Our target was a DUF4326 domain-containing protein from Methanobacteriaceae, possibly just one domain of it: MIEIKKYSKYKGPGEYIGRYNYYYKLKASPLKNPFTGPVNEESKLRLVDKFEKYIKSLPEESEQWKEIRRLQRIYKDKGELTLICWCDPLPCHGEVIKSAILGEIHPKE

We started from this 94-residue minibinder: QLIDDVLKAAYPAVEDPEDEERRNRLVRLLRRFSRADRDRLVDFILREGGRDWLSEAERRRYRRLGKRMFRRASSAEELMRAIVRYMRLIGIPQ

The two are predicted to dock like this:
Amino acid sequence: MIEIKKYSKYKGPGEYIGRYNYYYKLKASPLKNPFTGPVNEESKLRLVDKFEKYIKSLPEESEQWKEIRRLQRIYKDKGELTLICWCDPLPCHGEVIKSAILGEIHPKE
Amino acid sequence: QLIDDVLKAAYPAVEDPEDEERRNRLVRLLRRFSRADRDRLVDFILREGGRDWLSEAERRRYRRLGKRMFRRASSAEELMRAIVRYMRLIGIPQ
């Protein structure tokens, strides 16, 4: 199972998929959502759509798809994977990453 | 320094907008803020909170907005609300 958890509410192992965070000293993930918009449901849905199109536009050798393949291997090896971000309960780019790990989304040829 | 402490208190307050203790902690720090500290905080939020993803054009736009929002606050409580709203408007954290 692939789960998506909020960093401030989750104390276990997982893979961070967010932006640089000053407070927690978190390095940006290659899979951060780079698109700007306010923290509300309507905006987040648009940012997730943009992220999906962005991921589909990138080639297999991109930093983003290399990270997706790394996560995919972890999931295949362990049967579980936790993605860590900030979005819950709002829409999250983590759902796009989950779909990519499950083989439902593909890189550009 | 005081700007750094304020930003560190702002992140938890933004994460849980219903947690009054986090907001109160931020308010207590903001009572020590000068007018110049408000402008410095805007620049600090954009530099550190927007690091690696905000474009230069977005930084200029949000800088103008943030300075206006923070300057209008007439109390530490109003400034706390402005800071939380501003960070959420930009998309911090994400």

The site was mostly loops. On the target, R19, Y20, N21, Y22 and Y23 formed a tyrosine-rich stretch, T36 through V39 formed another patch, and W86 and K44 lay within reach. The binder's first helix met Y22 and Y23, its middle reached Y20 and T36, and its tail ran past R19. Every structure and every shift in binding you will hear about was computed, and none was measured. Each trial changed the best design so far, the incumbent.

Trial 1, E58N/G91L, was predicted to weaken binding greatly. E58, in the binder's fourth helix, had hydrogen-bonded to target T36, while G91, in the tail, bonded through its backbone to target R19. The variant could not be placed reliably. Asparagine may fall short of T36, or leucine may not tolerate a backbone shape that suits glycine.

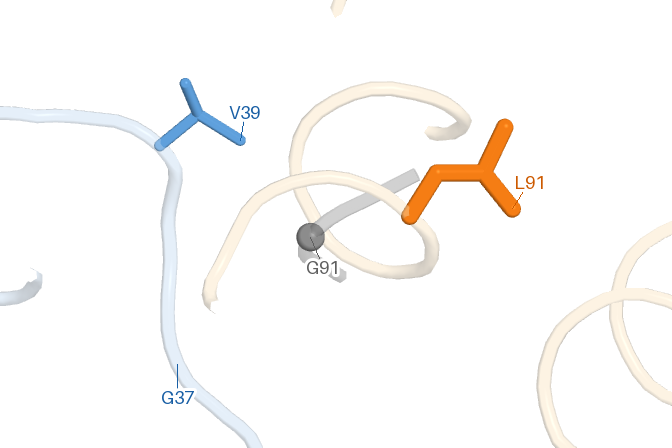
G91L is laid onto the earlier design's pose near target G37 and V39, with the old side chain gray, the new one orange and target residues blue. The close-ups each come from a single predicted structure, whose polar contacts are dashed; the text counts only contacts that most of the models share.

In trial 2, E48Y was predicted to bind worse. The new tyrosine in the third helix rested against target Y22, as the glutamate had. But binder K8 and F44 lost touch with that ring, and E58 lost its hydrogen bond to T36. The extra bulk may have displaced other partners of Y22.

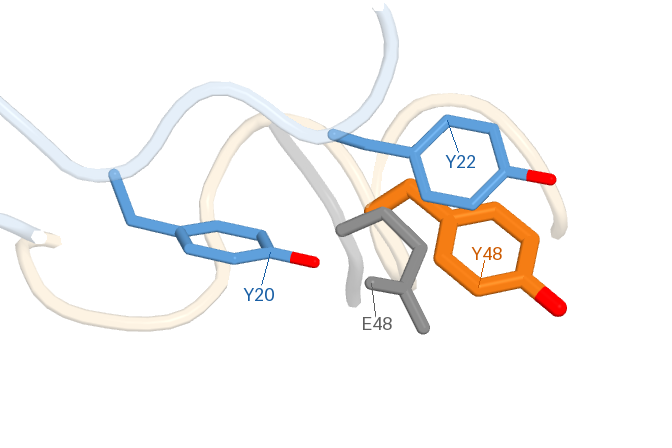
E48Y is shown with target Y20 and Y22.

With P12R, in trial 3, predicted binding fell sharply. The proline in the first helix had lain against target Y23, and with arginine there, no dependable pose emerged. A long, charged side chain may be a poor substitute for a small nonpolar surface beside that ring.

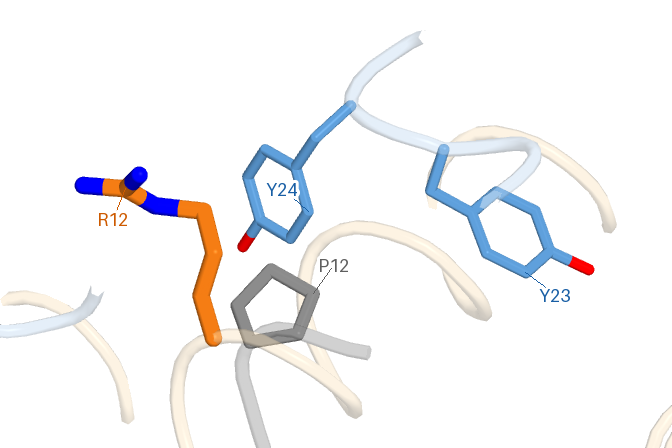
P12R is shown beside target Y23 and Y24.

Trial 4 paired W53Y/L89N and was predicted to strengthen binding. In the loop after the third helix, Y53 kept the tryptophan's contacts with target R19 and T36 and added P34. Next door, binder D52 now met R19 and Y20 and hydrogen-bonded to the Y20 backbone. N89, in the fifth helix, only grazed target G37 and P38, where leucine had sat against P38. Perhaps the smaller ring let the loop settle closer, though neither change was tested alone. Both were carried forward.

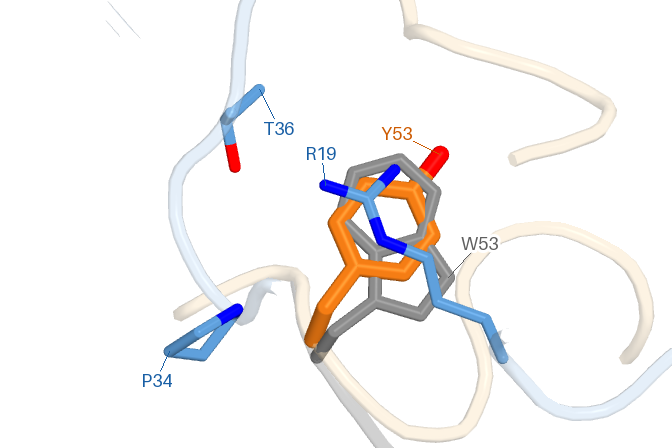
W53Y is shown among target R19, P34 and T36.

For trial 5, E48D/I90A/I92M, the prediction was much weaker binding. E48 had touched target Y22, while the isoleucines, near the binder's end, had only brushed the target, I90 at R19, T36 and G37, and I92 at V39. Aspartate shortens the reach and alanine removes nonpolar bulk, but without a trustworthy pose the cause stayed open.

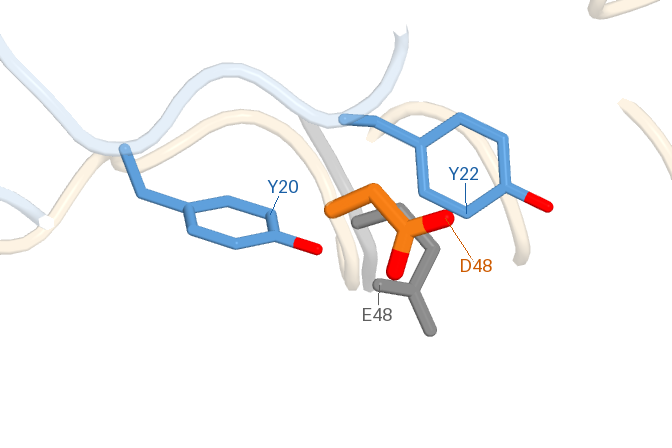
E48D is laid onto the earlier design's pose beside target Y20 and Y22.

Y11V, in trial 6, was predicted to bind far worse. This first-helix tyrosine had spanned target N21, Y22 and Y23, and the valine variant found no convincing placement. Valine is short, lacks a ring and is less at home in a helix, so the broad aromatic surface was probably hard to spare.

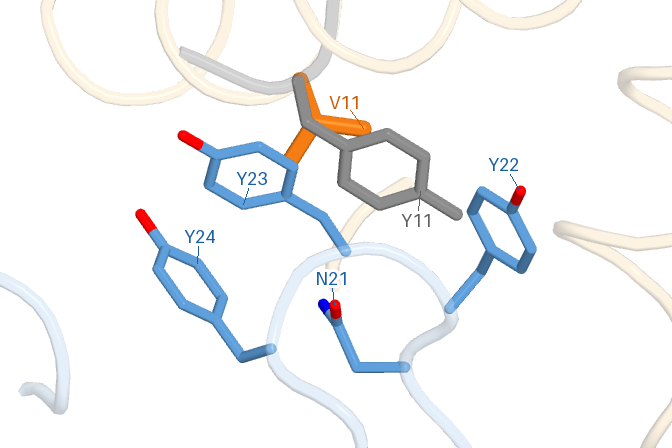
Y11V is shown with target N21, Y22, Y23 and Y24.

Trial 7 combined D4E/P12E/Q94N, and a large loss of binding was predicted. D4 had hydrogen-bonded to target Y22, P12 had rested on Y23, and the terminal Q94 had lain along R19 and K44, bonding backbone to backbone with R19. The new arrangement was too uncertain to read. Charge at position 12 was a suspect again, but so were the altered lengths at either end.

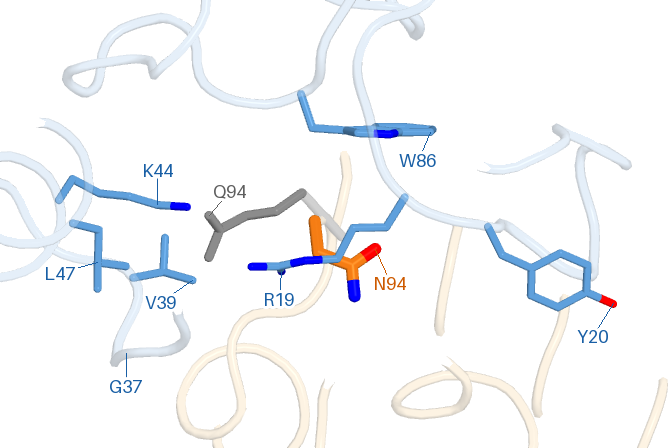
Q94N is shown with target R19, Y20, G37, V39, K44, L47 and W86.

In trial 8, P12L was predicted to bind better. Leucine kept the contact with target Y23, and binder E15, a turn along the helix, gained one with target S8. Leucine offers the ring a larger nonpolar surface and restores a backbone amide hydrogen that proline lacks. Since arginine had done badly here, removing proline was evidently not enough, and the nonpolar side chain probably mattered. L12 joined the incumbent.

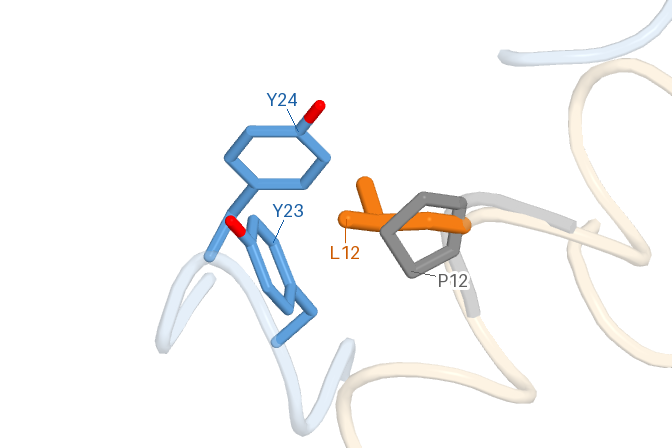
P12L is shown beside target Y23 and Y24.

E48R/R88Q, trial 9, was predicted to weaken binding severely. E48 had sat against target Y22, and R88, in the fifth helix, had lain against target V39 and hydrogen-bonded to its backbone. The variant had no reliable pose. Reversing the charge at 48 brought another positive group toward binder K8, and glutamine gave up arginine's reach, so either might have hurt.

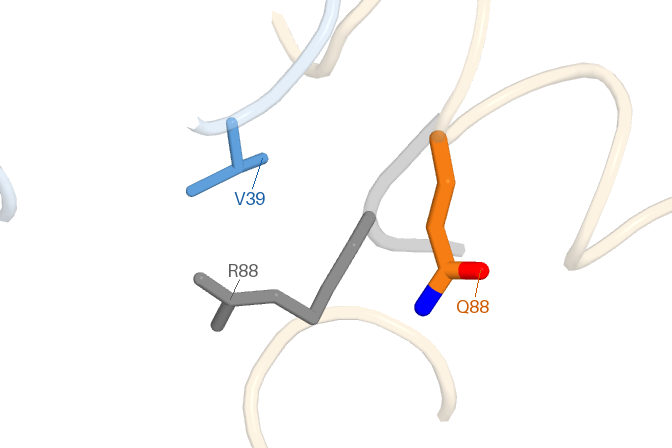
R88Q is shown next to target V39.

Trial 10, E58P, brought a steep drop in predicted binding. The glutamate's hydrogen bond and side-chain contact with target T36 disappeared, and proline made no lasting contact in their place. Binder L54 also left T36, and D52 no longer nestled against R19 and Y20. Proline cannot supply that side-chain bond and may have distorted the fourth helix, unsettling the loop before it.

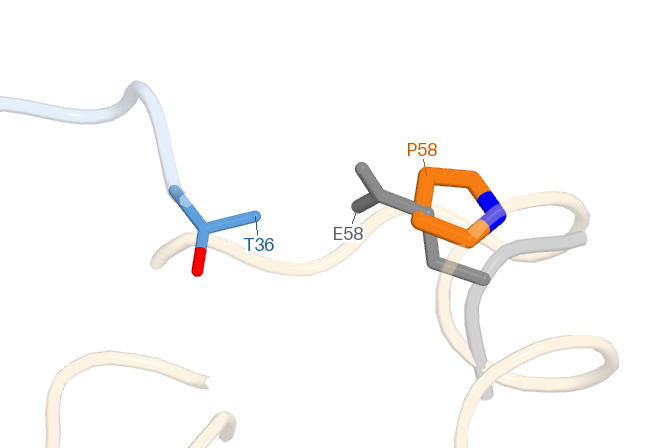
E58P is shown next to target T36.

In trial 11, L12A/E15D/F44Y was predicted to bind much worse. A12 still touched target Y23. D15 kept the hydrogen bonds to target S8 and Y24 and the contact with W86, but fitted less snugly against S8. In the third helix, Y44 lost the hold that phenylalanine had on target Y22. Smaller side chains on the first helix and an added hydroxyl at 44 may each have loosened the fit.

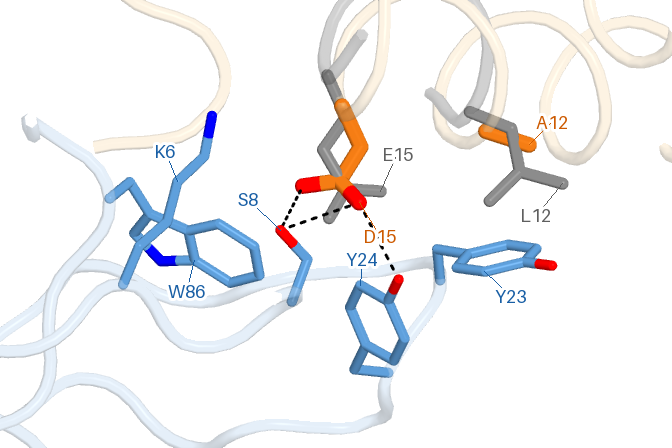
E15D and L12A are shown with target K6, S8, Y23, Y24 and W86.

Binding was predicted to weaken greatly with E48Q/R51F, in trial 12. Q48 stayed against target Y22. R51, in the middle loop, had touched and hydrogen-bonded to target Y20, whereas F51 met T36 instead, and binder D52 lost its grip on R19 and Y20. New hydrogen bonds, from binder Y62 to T36 and between the backbones of binder G91 and target G37, did not compensate. The loop's attachment around Y20 seemed to be worth more.

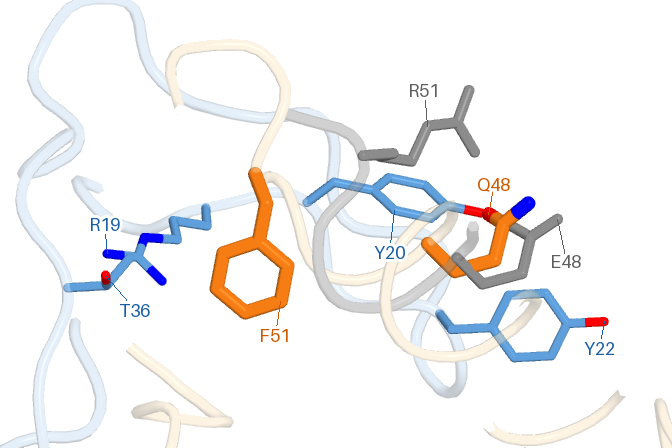
E48Q and R51F are shown with target R19, Y20, Y22 and T36.

Trial 13, K8V/E15L, was predicted to bind far worse. On the first helix, K8 had stretched across target Y22 and Y23, and E15 had hydrogen-bonded to target S8 and Y24 while touching W86. No credible pose remained. Valine lacks lysine's long carbon chain, and a leucine side chain cannot form hydrogen bonds, so both were plausible causes.

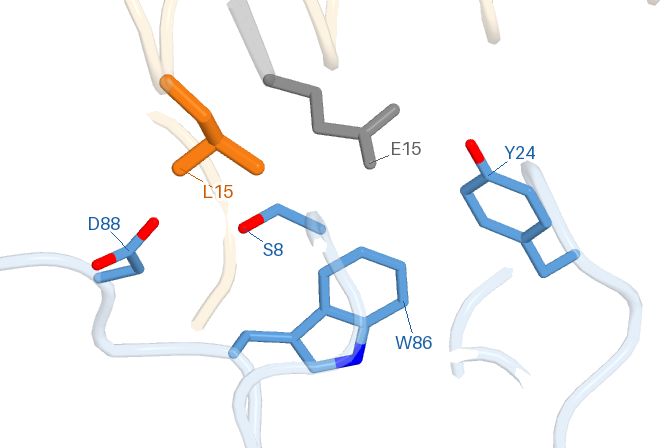
E15L is shown with target S8, Y24, W86 and D88.

L7M/R51Q, in trial 14, was predicted to weaken binding. M7, in the first helix, still met target Y22. Q51 still met target Y20, but without arginine's hydrogen bond. That bond had also gone with phenylalanine at 51, which suggested it was useful, although the more flexible methionine could have contributed.

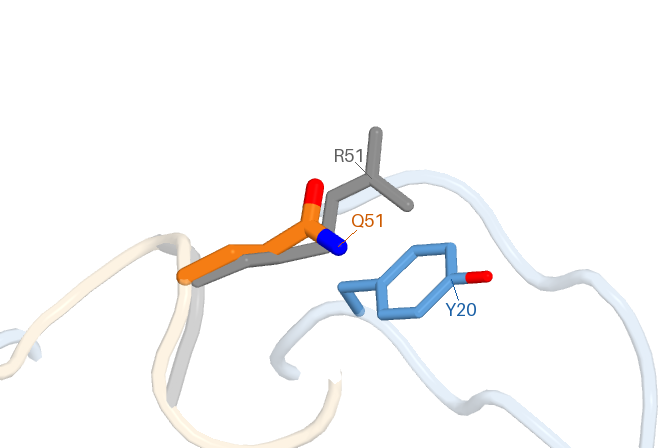
R51Q is shown next to target Y20.

Trial 15, Y62S/I90L/Q94M, also came out with weaker predicted binding. Serine in the fourth helix lost the tyrosine's contact with target T36, and binder L54 and E58 drew back from it too. L90 gained a backbone hydrogen bond to target R19. M94 kept its backbone bond to R19 and its contacts with R19 and K44, but lost glutamine's hydrogen bond to K44, while binder E15 lost its bond to target S8. Thinner cover around T36 and the missing polar bonds could both explain the result.

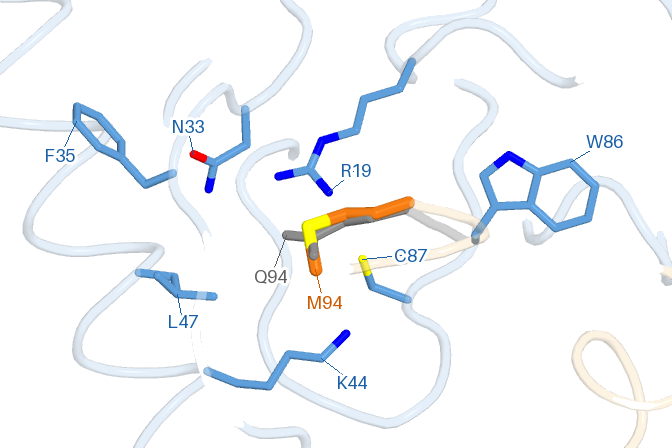
Q94M is shown with target R19, N33, F35, K44, L47, W86 and C87.

For L7A/E48Y, trial 16, much worse binding was predicted. Y48 touched target Y22, but A7 gave up leucine's contact with that ring and only skimmed Y23. Binder K8 and Y11 lost Y22 as well. Y11 traded its close fit against target N21 for a hydrogen bond to it and picked up Y24. The first helix appeared to have slipped. E48Y had already hurt in the starting design, and shrinking L7 may have compounded the problem.

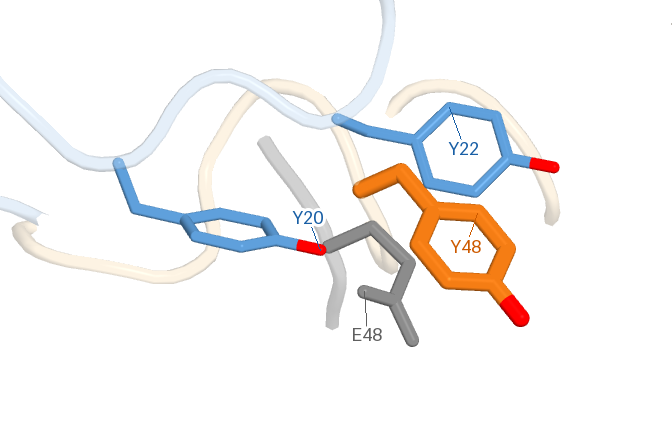
E48Y is shown beside target Y20 and Y22.

In trial 17, Y62F/Y86F/I90L was predicted to strengthen binding. F62 stayed against target T36, so that contact did not need the hydroxyl. Position 86, in the binder's fifth helix, had no persistent contact with the target before or after, and L90 brushed R19, T36 and G37 as isoleucine had. The contacts did not explain the gain. A better fit within the binder was possible, but no single change could take the credit. All three were kept.

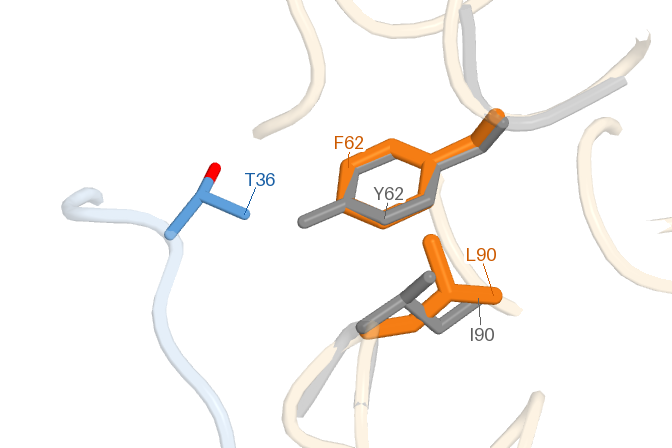
I90L and Y62F are shown with target T36.

That incumbent was the best design overall, carrying P12L/W53Y/Y62F/Y86F/L89N/I90L. It was predicted to bind far better than the start, with a confidently modelled interface: QLIDDVLKAAYLAVEDPEDEERRNRLVRLLRRFSRADRDRLVDFILREGGRDYLSEAERRRFRRLGKRMFRRASSAEELMRAIVRFMRNLGIPQ

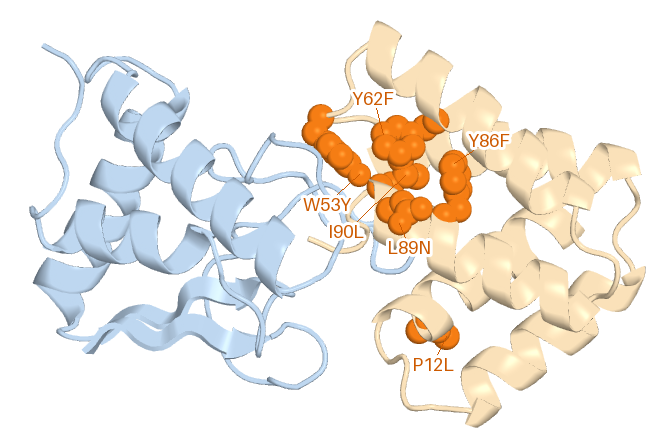
The whole final complex is shown with the target pale blue, the binder pale orange and the side chains that differ from the start as orange spheres.

So what does this target want from a binder? Around its Y22 and Y23, the predictions favored broad, close-fitting surfaces: an aromatic ring at binder position 11, leucine at 12, and the existing L7, K8, F44 and E48, with D4 supplying a hydrogen bond. Beside them, they favored glutamate at 15, bonding to target S8 and Y24.

At the target's R19 and Y20, they favored the binder loop of R51, D52 and Y53, which combined hydrogen bonds with an aromatic contact. At target T36, they favored glutamate at 58, flanked by L54 and a ring at 62. Toward the binder's end, R88, G91 and Q94 provided backbone bonds to target V39 and R19, and P93 covered target W86.

The predictions argued against valine at 11, arginine at 12, tyrosine at 48 and proline at 58, each tested alone. More tentatively, since these changes came in groups, they argued against other replacements for E48, shrinking the side chains that face the target's tyrosines, and giving up the hydrogen bonds at 15, 51 and 94.